# Side-chain replacements in a minibinder against Cas2

The target is the CRISPR-associated endoribonuclease Cas2 from Betaproteobacteria.

Target sequence: MSSLVVLAYDIADDRRRRRAARLCEQRMMRVQESVFEAWLTPAELQRLLDNLHAEIDPHADQIRAYTLNLRDFGRRQVLGAMPAAAPVEDYYLC

Starting binder sequence: MRIVFKKLIRFKDDGEEDIYVNFILAEDDDPEGNGVLGVSFQFRKQADGEFKLVSTVLSGPNPNISEEEKKKLLDVAEKLVKEAVQ

Structure prediction before any mutation:
């Protein structure tokens, strides 16, 4: 029922951008400055988008949401920042 | 579950400075991805300059983690934050 959602926004106004970030942060992981990822059902995604719509200026701002299946998510590639998304230290598994 | 990804993101917006520490956990034998779990810790810079945890988000098809596992991840996250701000 839930799918991986990638959500990105382009919001120039500081206060609107902060409010949008606060809404996304409640349910999603912030993976880049304006990019969030989470497993959401369609209903959860629609509720989030409705809340975001109320906070943005539709003439100045844009939000995009992409729903990915697990296979496509698994094919993602990440460069930069923390080099060690390194092999996981096993002692973190109980 | 084991950590298959971790990343720290730091940025400043509108006078607030936050650090997010993100983990992706996976079960060893889960080719379908049903055991995939995302955990994000958000730290915010306080007036004294110290970063304090202000939010934790879990996401996944079946998002569930024991308090012991969560605490171990948080310990890792706090260490990464200290290293990032030094």
């Amino acid at each position: 029922m839930s799918s991986l959602v990638v959500l990105a926004y382009d919001i120039a106004d500081d206060r609107r951008r902060r409010r949008a970030a606060r809404l996304c942060e409640q349910r999603m992981m912030r993976v880049q400055e304006s990019v969030f990822e989470a497993w959401l059902t369609p209903a959860e995604l629609q509720r989030l988008l409705d809340n975001l719509h109320a906070e943005i200026d539709p003439h100045a701002d844009q939000i995009r949401a992409y729903t990915l299946n697990l296979r496509d998510f698994g094919r993602r590639q990440v460069l930069g920042a923390m080099p060690a998304a390194a092999p996981v230290e096993d002692y973190y598994l109980c | 579950m084991r950590i298959v990804f971790k990343k720290l993101i730091r940025f400043k917006d509108d006078g607030e400075e936050d650090i997010y520490v993100n983990f992706i956990l996976a079960e060893d034998d889960d080719p379908e991805g049903n055991g995939v779990l995302g955990v994000s810790f958000q730290f915010r810079k306080q007036a004294d300059g110290e970063f304090k945890l202000v939010s934790t988000v879990l996401s996944g098809p079946n998002p569930n983690i024991s308090e012991e596992e969560k605490k171990k991840l948080l310990d890792v996250a706090e260490k990464l934050v200290k290293e990032a701000v030094q």

All structures and binding effects here are computed, not measured, and may be mistaken.

## Arg2→Lys + Leu8→Asn + Tyr20→Leu

If these replacements are introduced, the predicted verdict for binding is a large impairment. Binder Tyr20, on strand 2, packs and hydrogen-bonds with target Glu25 and Arg30. Leucine has no hydroxyl and keeps only the Arg30 packing. On strand 1, Lys2 gains a hydrogen bond to target Tyr92, while Asn8 grazes target Met82 and Ala84. Losing the tyrosine is the likeliest cost, though the pose also shifts. The starting binder remains the working design.

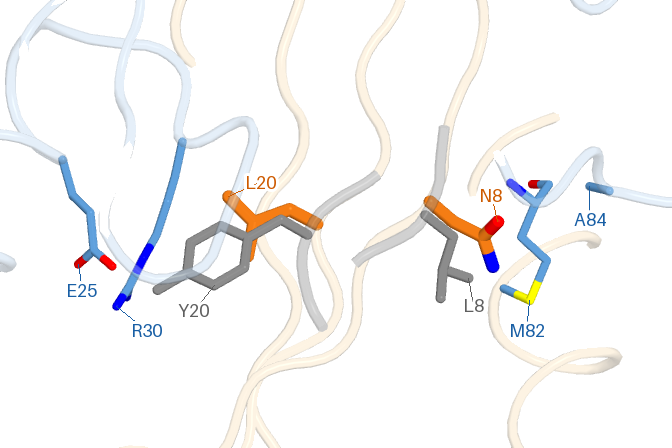
Tyr20→Leu and Leu8→Asn near target Glu25, Arg30, Met82 and Ala84, with old side chains gray, new ones orange and target residues blue. Throughout, dashed lines are the polar contacts of just the one model drawn; the text follows the consensus of the predictions, so the two can differ.

## Arg2→Met + Lys7→Pro + Asn22→Gln

This set is predicted to give a looser binder than the working design. Gln22, on strand 2, keeps asparagine's hydrogen bond to the backbone of target Arg30 and adds packing on target Met29. Pro7 packs against target Ala81 and Met82, and position 2 still makes no lasting contact. Proline lacks a backbone NH, so it may disturb strand 1, which would fit the shifted pose.

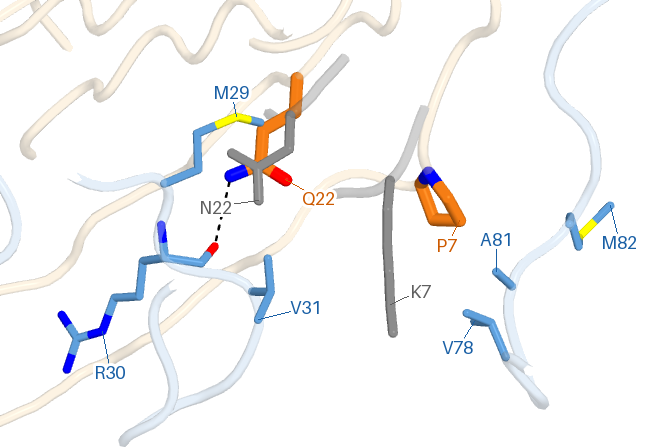
Asn22→Gln and Lys7→Pro with target Met29, Arg30, Ala81 and Met82.

## Glu32→Met

With Glu32→Met, predicted binding suffers. This binder loop residue only brushes target Leu70 as glutamate and has no steady partner as methionine. Elsewhere, binder Phe5 and Val76 actually gain packing, so the contacts do not explain the decline.

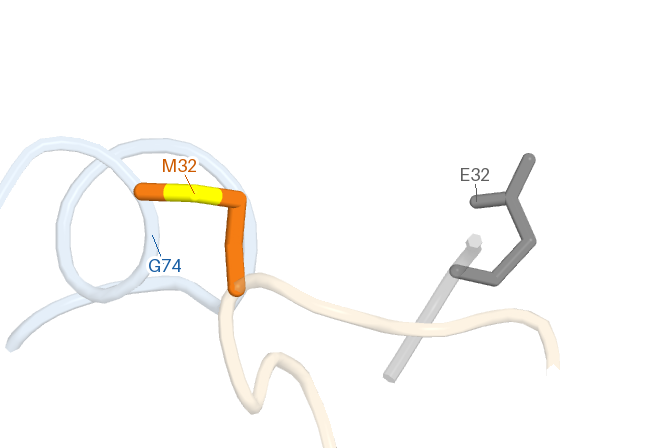
Glu32→Met near target Gly74, with the old binder laid onto the new pose.

## Val4→Arg + Phe23→Val + Glu32→Tyr

If these three go in, binding is expected to weaken. The original residues lightly touch target Val88, Met29 and Leu70, respectively, and their replacements hold no steady contact. On strand 4, binder Val57 loses target Met28 and binder Ser59 loses target Ala38. The harm may be indirect, perhaps through altered packing of the binder's own sheet.

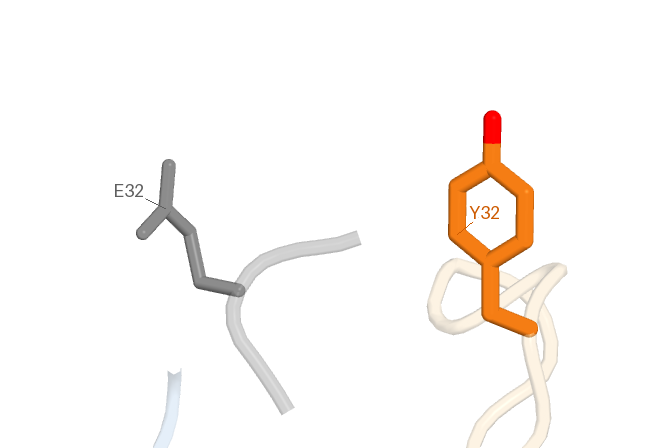
Glu32→Tyr, with the old binder laid onto the new pose and no target residue close enough to draw.

## Ser59→Thr

Ser59→Thr likely makes a tighter binder, according to the prediction. Serine, on strand 4, packs on target Ala38 and hydrogen-bonds to the backbone of target Trp39. Threonine keeps both interactions and adds packing on target Met29 and Trp39. Its extra methyl group seems to fill nonpolar space while the hydroxyl stays in use. Elsewhere, binder Lys7 gains a hydrogen bond to the backbone of target Gly80, and binder Gln42 loses one to target Glu25. This becomes the working design.

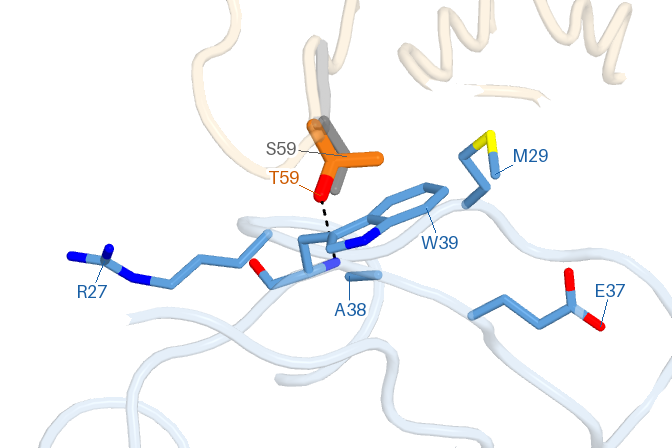
Ser59→Thr among target Met29, Ala38 and Trp39.

## Phe11→Asp + Asp13→Tyr + Val57→Trp

Here predicted binding suffers badly. In the working design, binder Phe11 lies against target Arg30, binder Asp13 forms a salt bridge with target Arg17, and binder Val57 rests on target Met28. The variant cannot be placed with confidence, so its contacts are unknown. Removing that charge pair or crowding strand 4 with tryptophan could each contribute.

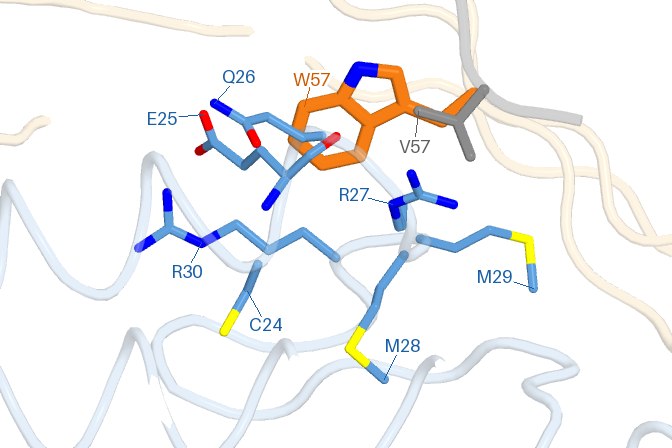
Val57→Trp near target Arg27, Met28 and Met29, with the variant laid onto the earlier design's pose.

## Leu8→Val + Leu25→Tyr + Glu69→Met

If this combination is introduced, the computed verdict is a severe impairment. Binder Leu8 packs on target Pro83, while Leu25 on strand 2 and Glu69 on the helix both pack on target Leu93. All of that disappears and the pose moves. The binder probably loses its hold on the target's C-terminal tail, although no single replacement can be blamed.

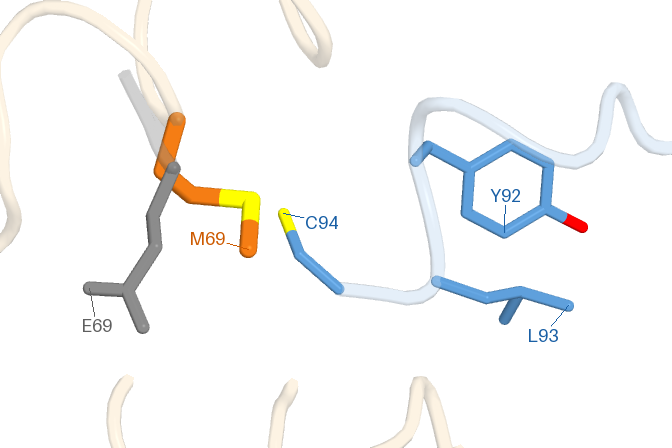
Glu69→Met beside target Tyr92, Leu93 and Cys94.

## Asn22→Gln + Asn34→Trp + Gln42→Glu

These replacements are predicted to make a much looser binder. Beforehand, binder Asn22 hydrogen-bonds to the backbone of target Arg30, loop residue Asn34 skims target Leu70 and Gly74, and Gln42 on strand 3 sits just within reach of target Glu25. No reliable pose emerges afterward. Repulsion between Glu42 and target Glu25 is one plausible cause.

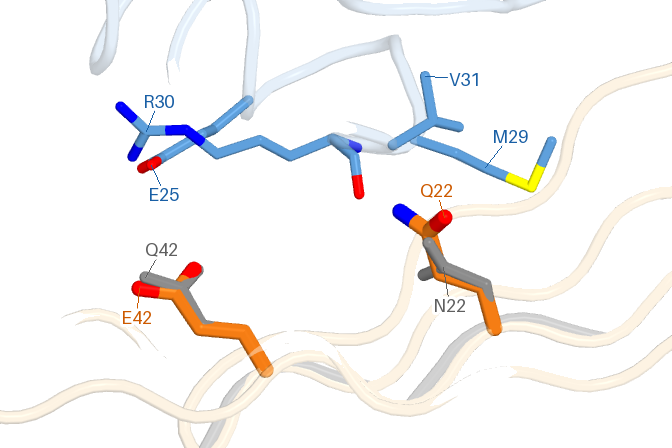
Asn22→Gln and Gln42→Glu near target Glu25 and Arg30, with the variant laid onto the earlier design's pose.

## Phe5→Met + Arg44→Ala + Lys79→Ala

As for this trio, modelled binding declines. Binder Phe5, on strand 1, packs on target Val78, a contact methionine does not keep. Ala44 removes a positive charge from beside target Arg22, which ought to help, and helix position 79 has no steady partner either way. The pose shifts and binder Lys7 loses its bond to target Gly80, so any electrostatic relief appears to be outweighed.

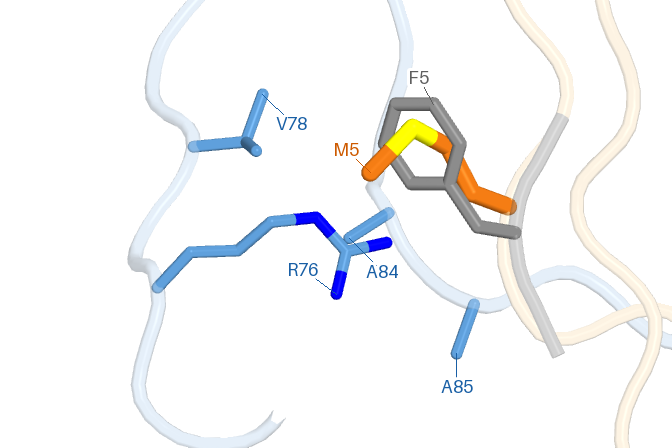
Phe5→Met near target Arg76, Val78, Ala84 and Ala85.

## Met1→Leu + Gln42→Glu + Ala84→Ser

If these are introduced, the prediction is impaired binding. Binder Met1 forms a backbone-to-backbone hydrogen bond with target Leu93, which is absent with Leu1. Ser84 loses alanine's faint contact with target Pro83. Glu42 puts a negative charge next to target Glu25, and although binder Arg44 now pairs with that glutamate, binder Tyr20 stops packing on it. Both the repulsion and the lost backbone bond could matter.

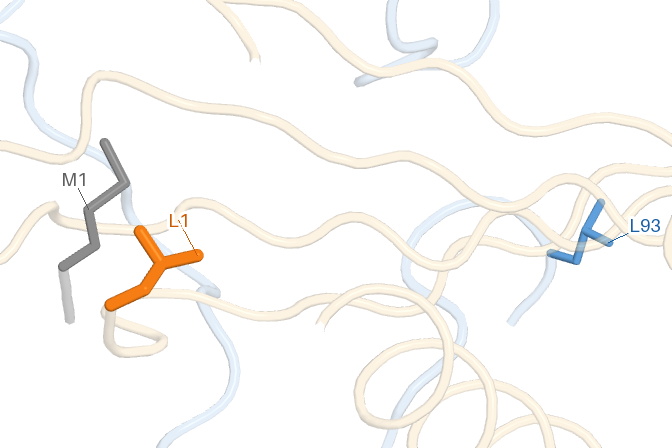
Met1→Leu beside target Leu93.

## Glu16→Asp + Ser40→Phe + Val57→Asn

This set likely loosens the binder greatly, going by the prediction. In the working design, binder Glu16 pairs with target Arg22, while Ser40 and Val57 on neighboring strands pack on target Met29 and Met28. The variant yields no trustworthy pose. Phenylalanine may be too bulky for the serine's place, and asparagine may be a poor substitute for valine's nonpolar surface.

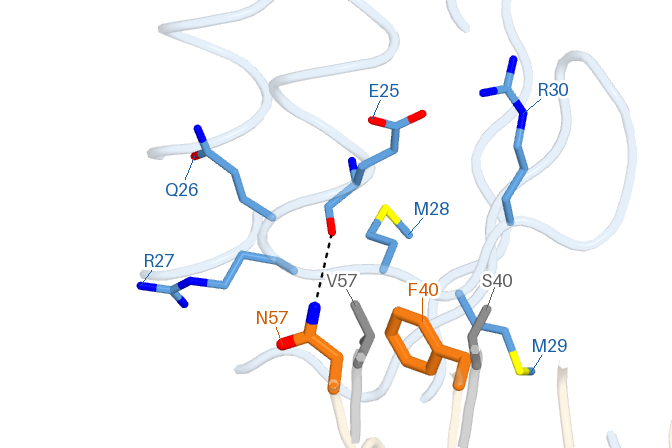
Ser40→Phe and Val57→Asn near target Arg27, Met28 and Met29.

## Arg2→Leu + Lys7→Phe + Glu16→Val

With these replacements, predicted binding is essentially unaffected. Leu2 packs on target Tyr92, where arginine only grazed target Tyr91. Phe7 trades lysine's hydrogen bond to target Gly80 for packing on target Val31 and Met82, and Val16 gives up the salt bridge to target Arg22. Nonpolar gains may roughly cancel polar losses. The working design still carries Ser59→Thr alone.

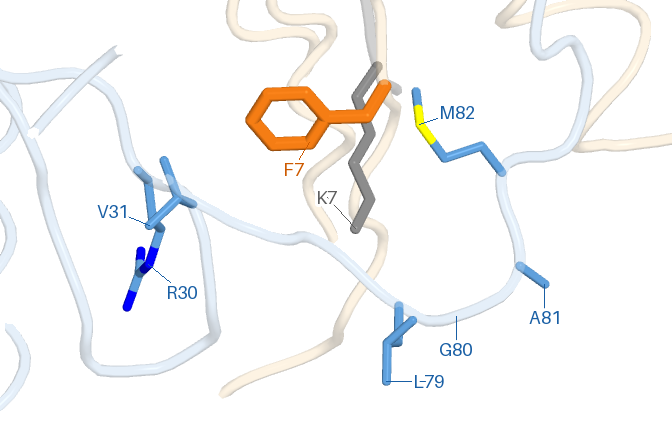
Lys7→Phe near target Val31, Gly80 and Met82.

## Thr59→Ile

If Thr59→Ile is introduced, the predicted result is a large impairment. Isoleucine still packs on target Met29 and Ala38, but loses both the packing and the backbone hydrogen bond at target Trp39. It is branched like threonine, yet larger and without a hydroxyl. Taken with serine, this suggests that the site needs a small hydrogen-bonding side chain and that extra nonpolar surface helps only if the bond survives.

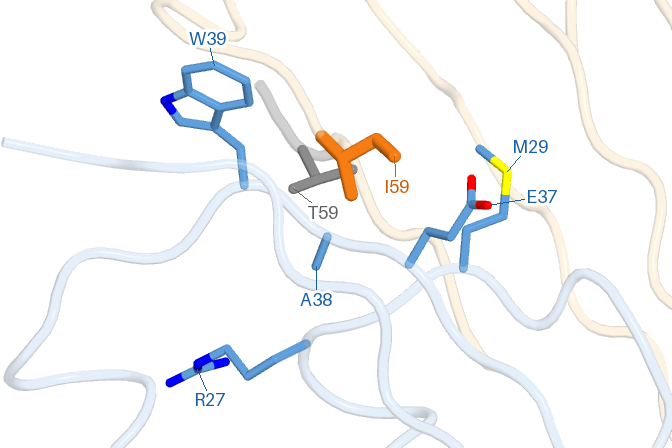
Thr59→Ile among target Met29, Ala38 and Trp39.

## Phe5→Ser + Gln42→Lys + Val76→Ile

Together these are expected to make a tighter binder. Lys42 turns a marginal contact with target Glu25 into a salt bridge, and Ile76 on the helix reaches target Tyr91, which valine did not steadily touch. Ser5 gives up target Val78 and just brushes target Arg76. Binder Asp13 and Glu16 also lose their salt bridges. The lysine is an appealing explanation, since both Glu42 designs fared worse, but it is not tested alone. All three enter the working design.

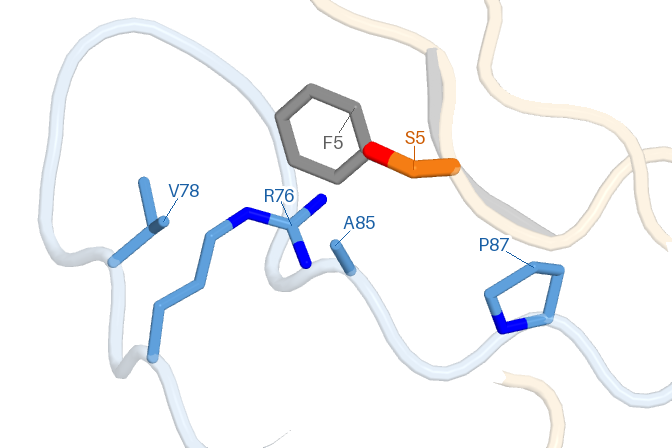
Phe5→Ser near target Arg76 and Val78.

## Val4→Ala + Lys6→Gly + Gly38→His

On this combination, predicted binding suffers. Ala4 and Gly6 make only glancing contacts on the target's tail. His38, on strand 3, packs on target Met29 and Phe73, where glycine hardly reached Met29. Meanwhile binder Ile24 loses target Met29, and binder Thr59 loses its packing on target Met29 and Trp39. Histidine may be displacing better contacts, and glycine may also destabilize strand 1.

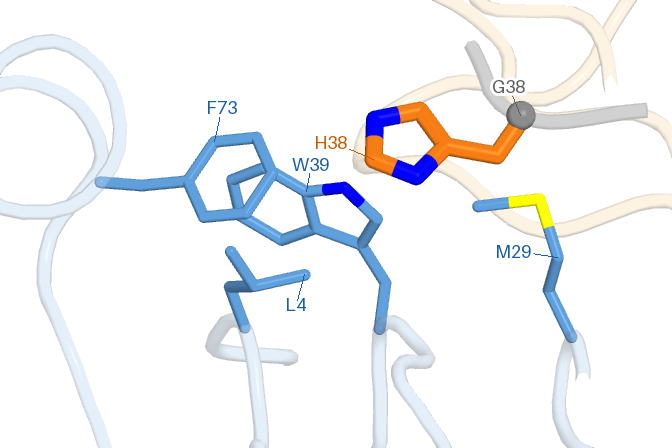
Gly38→His near target Met29, Trp39 and Phe73.

## Lys7→Asn + Ile9→Leu + Asn34→Leu

If these three are introduced, the computed verdict is an improvement. On strand 1, Leu9 packs on target Arg30 and Gln32 in place of isoleucine's contact with target Val31, while Asn7 gives up lysine's packing on target Met82. Leu34 gives a previously unengaged loop position a nonpolar partner in target Leu70. Binder Ser5 also gains a hydrogen bond to target Arg76, and binder Asp13 recovers its salt bridge with target Arg17. The gain may be spread over several sites, and all three are carried into the working design.

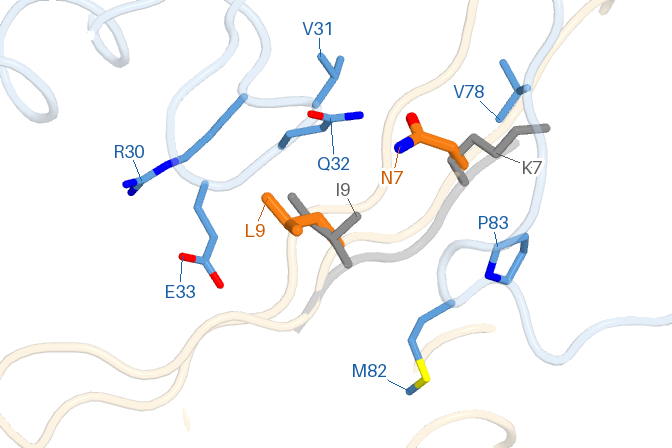
Ile9→Leu and Lys7→Asn near target Arg30, Val31, Gln32 and Met82.

## Val57→Ala

Val57→Ala is predicted to make a looser binder. Valine here packs on target Arg27, whereas alanine only skims target Glu25 and Gln26. The smaller side chain probably leaves this patch underfilled. Designs containing tryptophan or asparagine here also fared worse, albeit with other replacements, so valine's size and nonpolar character both seem to suit the site.

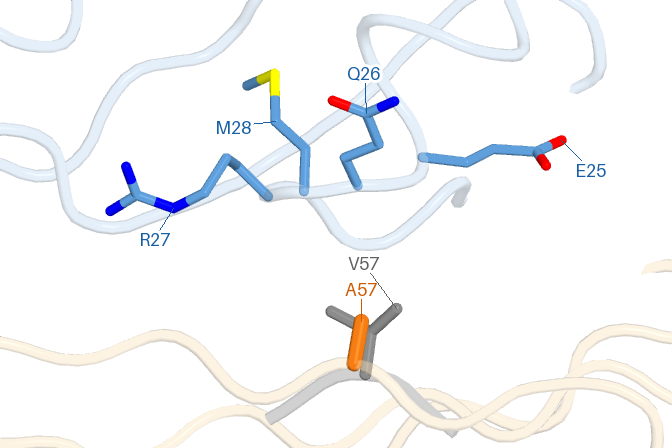
Val57→Ala beside target Glu25, Gln26 and Arg27.

## Ser5→Asp + Phe11→Ala + Leu73→Phe

With this set, predicted binding is about unchanged. Asp5 turns serine's hydrogen bond with target Arg76 into a salt bridge. Ala11 loses most of phenylalanine's contact with target Arg30 and Glu33, and Phe73 on the binder's helix loses leucine's packing on target Leu93. The pose shifts, and binder Asp13 switches from target Arg17 to Arg30. Gains and losses appear to balance, and the working design is retained.

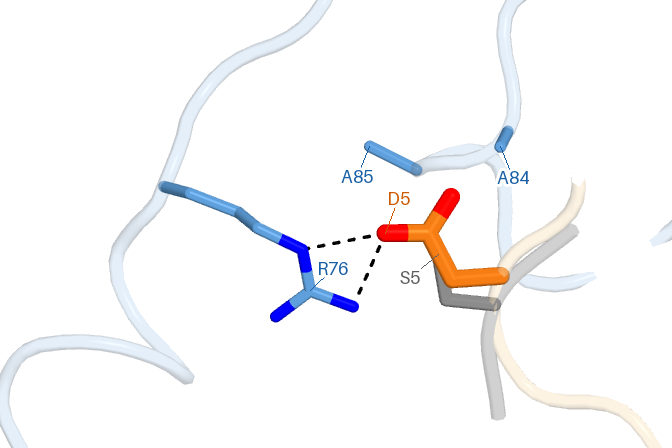
Ser5→Asp near target Arg76, Ala84 and Ala85.

## What this target wants from a binder

The best design carries Phe5→Ser + Lys7→Asn + Ile9→Leu + Asn34→Leu + Gln42→Lys + Ser59→Thr + Val76→Ile. It is predicted to bind far better than the starting binder, with a confidently modelled interface.

Final binder sequence: MRIVSKNLLRFKDDGEEDIYVNFILAEDDDPEGLGVLGVSFKFRKQADGEFKLVSTVLTGPNPNISEEEKKKLLDIAEKLVKEAVQ

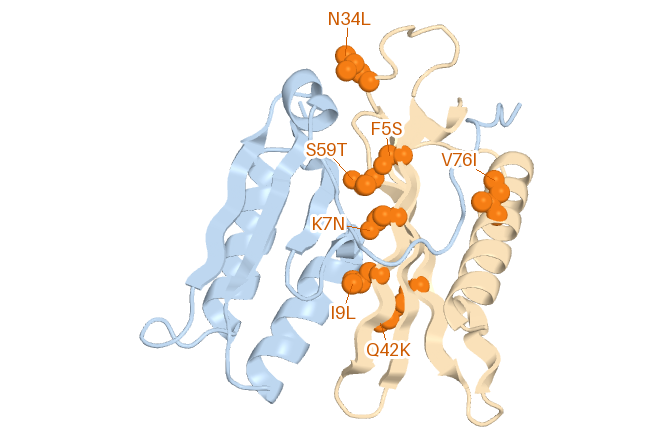
The final complex, with the target pale blue, the binder pale orange and side chains that differ from the start as orange spheres.

The clearest preferences come from single replacements on the binder's strand 4. The predictions favor threonine at 59, hydrogen-bonded to the backbone of target Trp39 and packed against target Met29, Ala38 and Trp39, and valine at 57 against target Arg27. Glutamate also beats methionine at 32, and in the final complex it pairs with target Arg71.

The remaining advice rests on grouped replacements and modelled contacts. Around target Glu25 and Arg30, the predictions favor a binder with hydrogen-bonding Tyr20 and Asn22, positive Lys42, and Leu9 and Phe11 for packing. Acidic binder residues at 13 and 14 complement target Arg17 and Arg18, a small polar residue at 5 suits target Arg76, and leucine at 34 meets target Leu70. The target's Tyr91 and Leu93 are held by backbone pairing with binder residues 1 and 3 and by packing from binder Leu25, Glu69, Leu73 and Ile76.

The predictions argue against losing the hydroxyl at binder position 59 or shrinking Val57. More tentatively, they disfavor a negative charge at 42, bulky side chains at 38 and 40 beside target Met29, and stripping away the packing around target Leu93.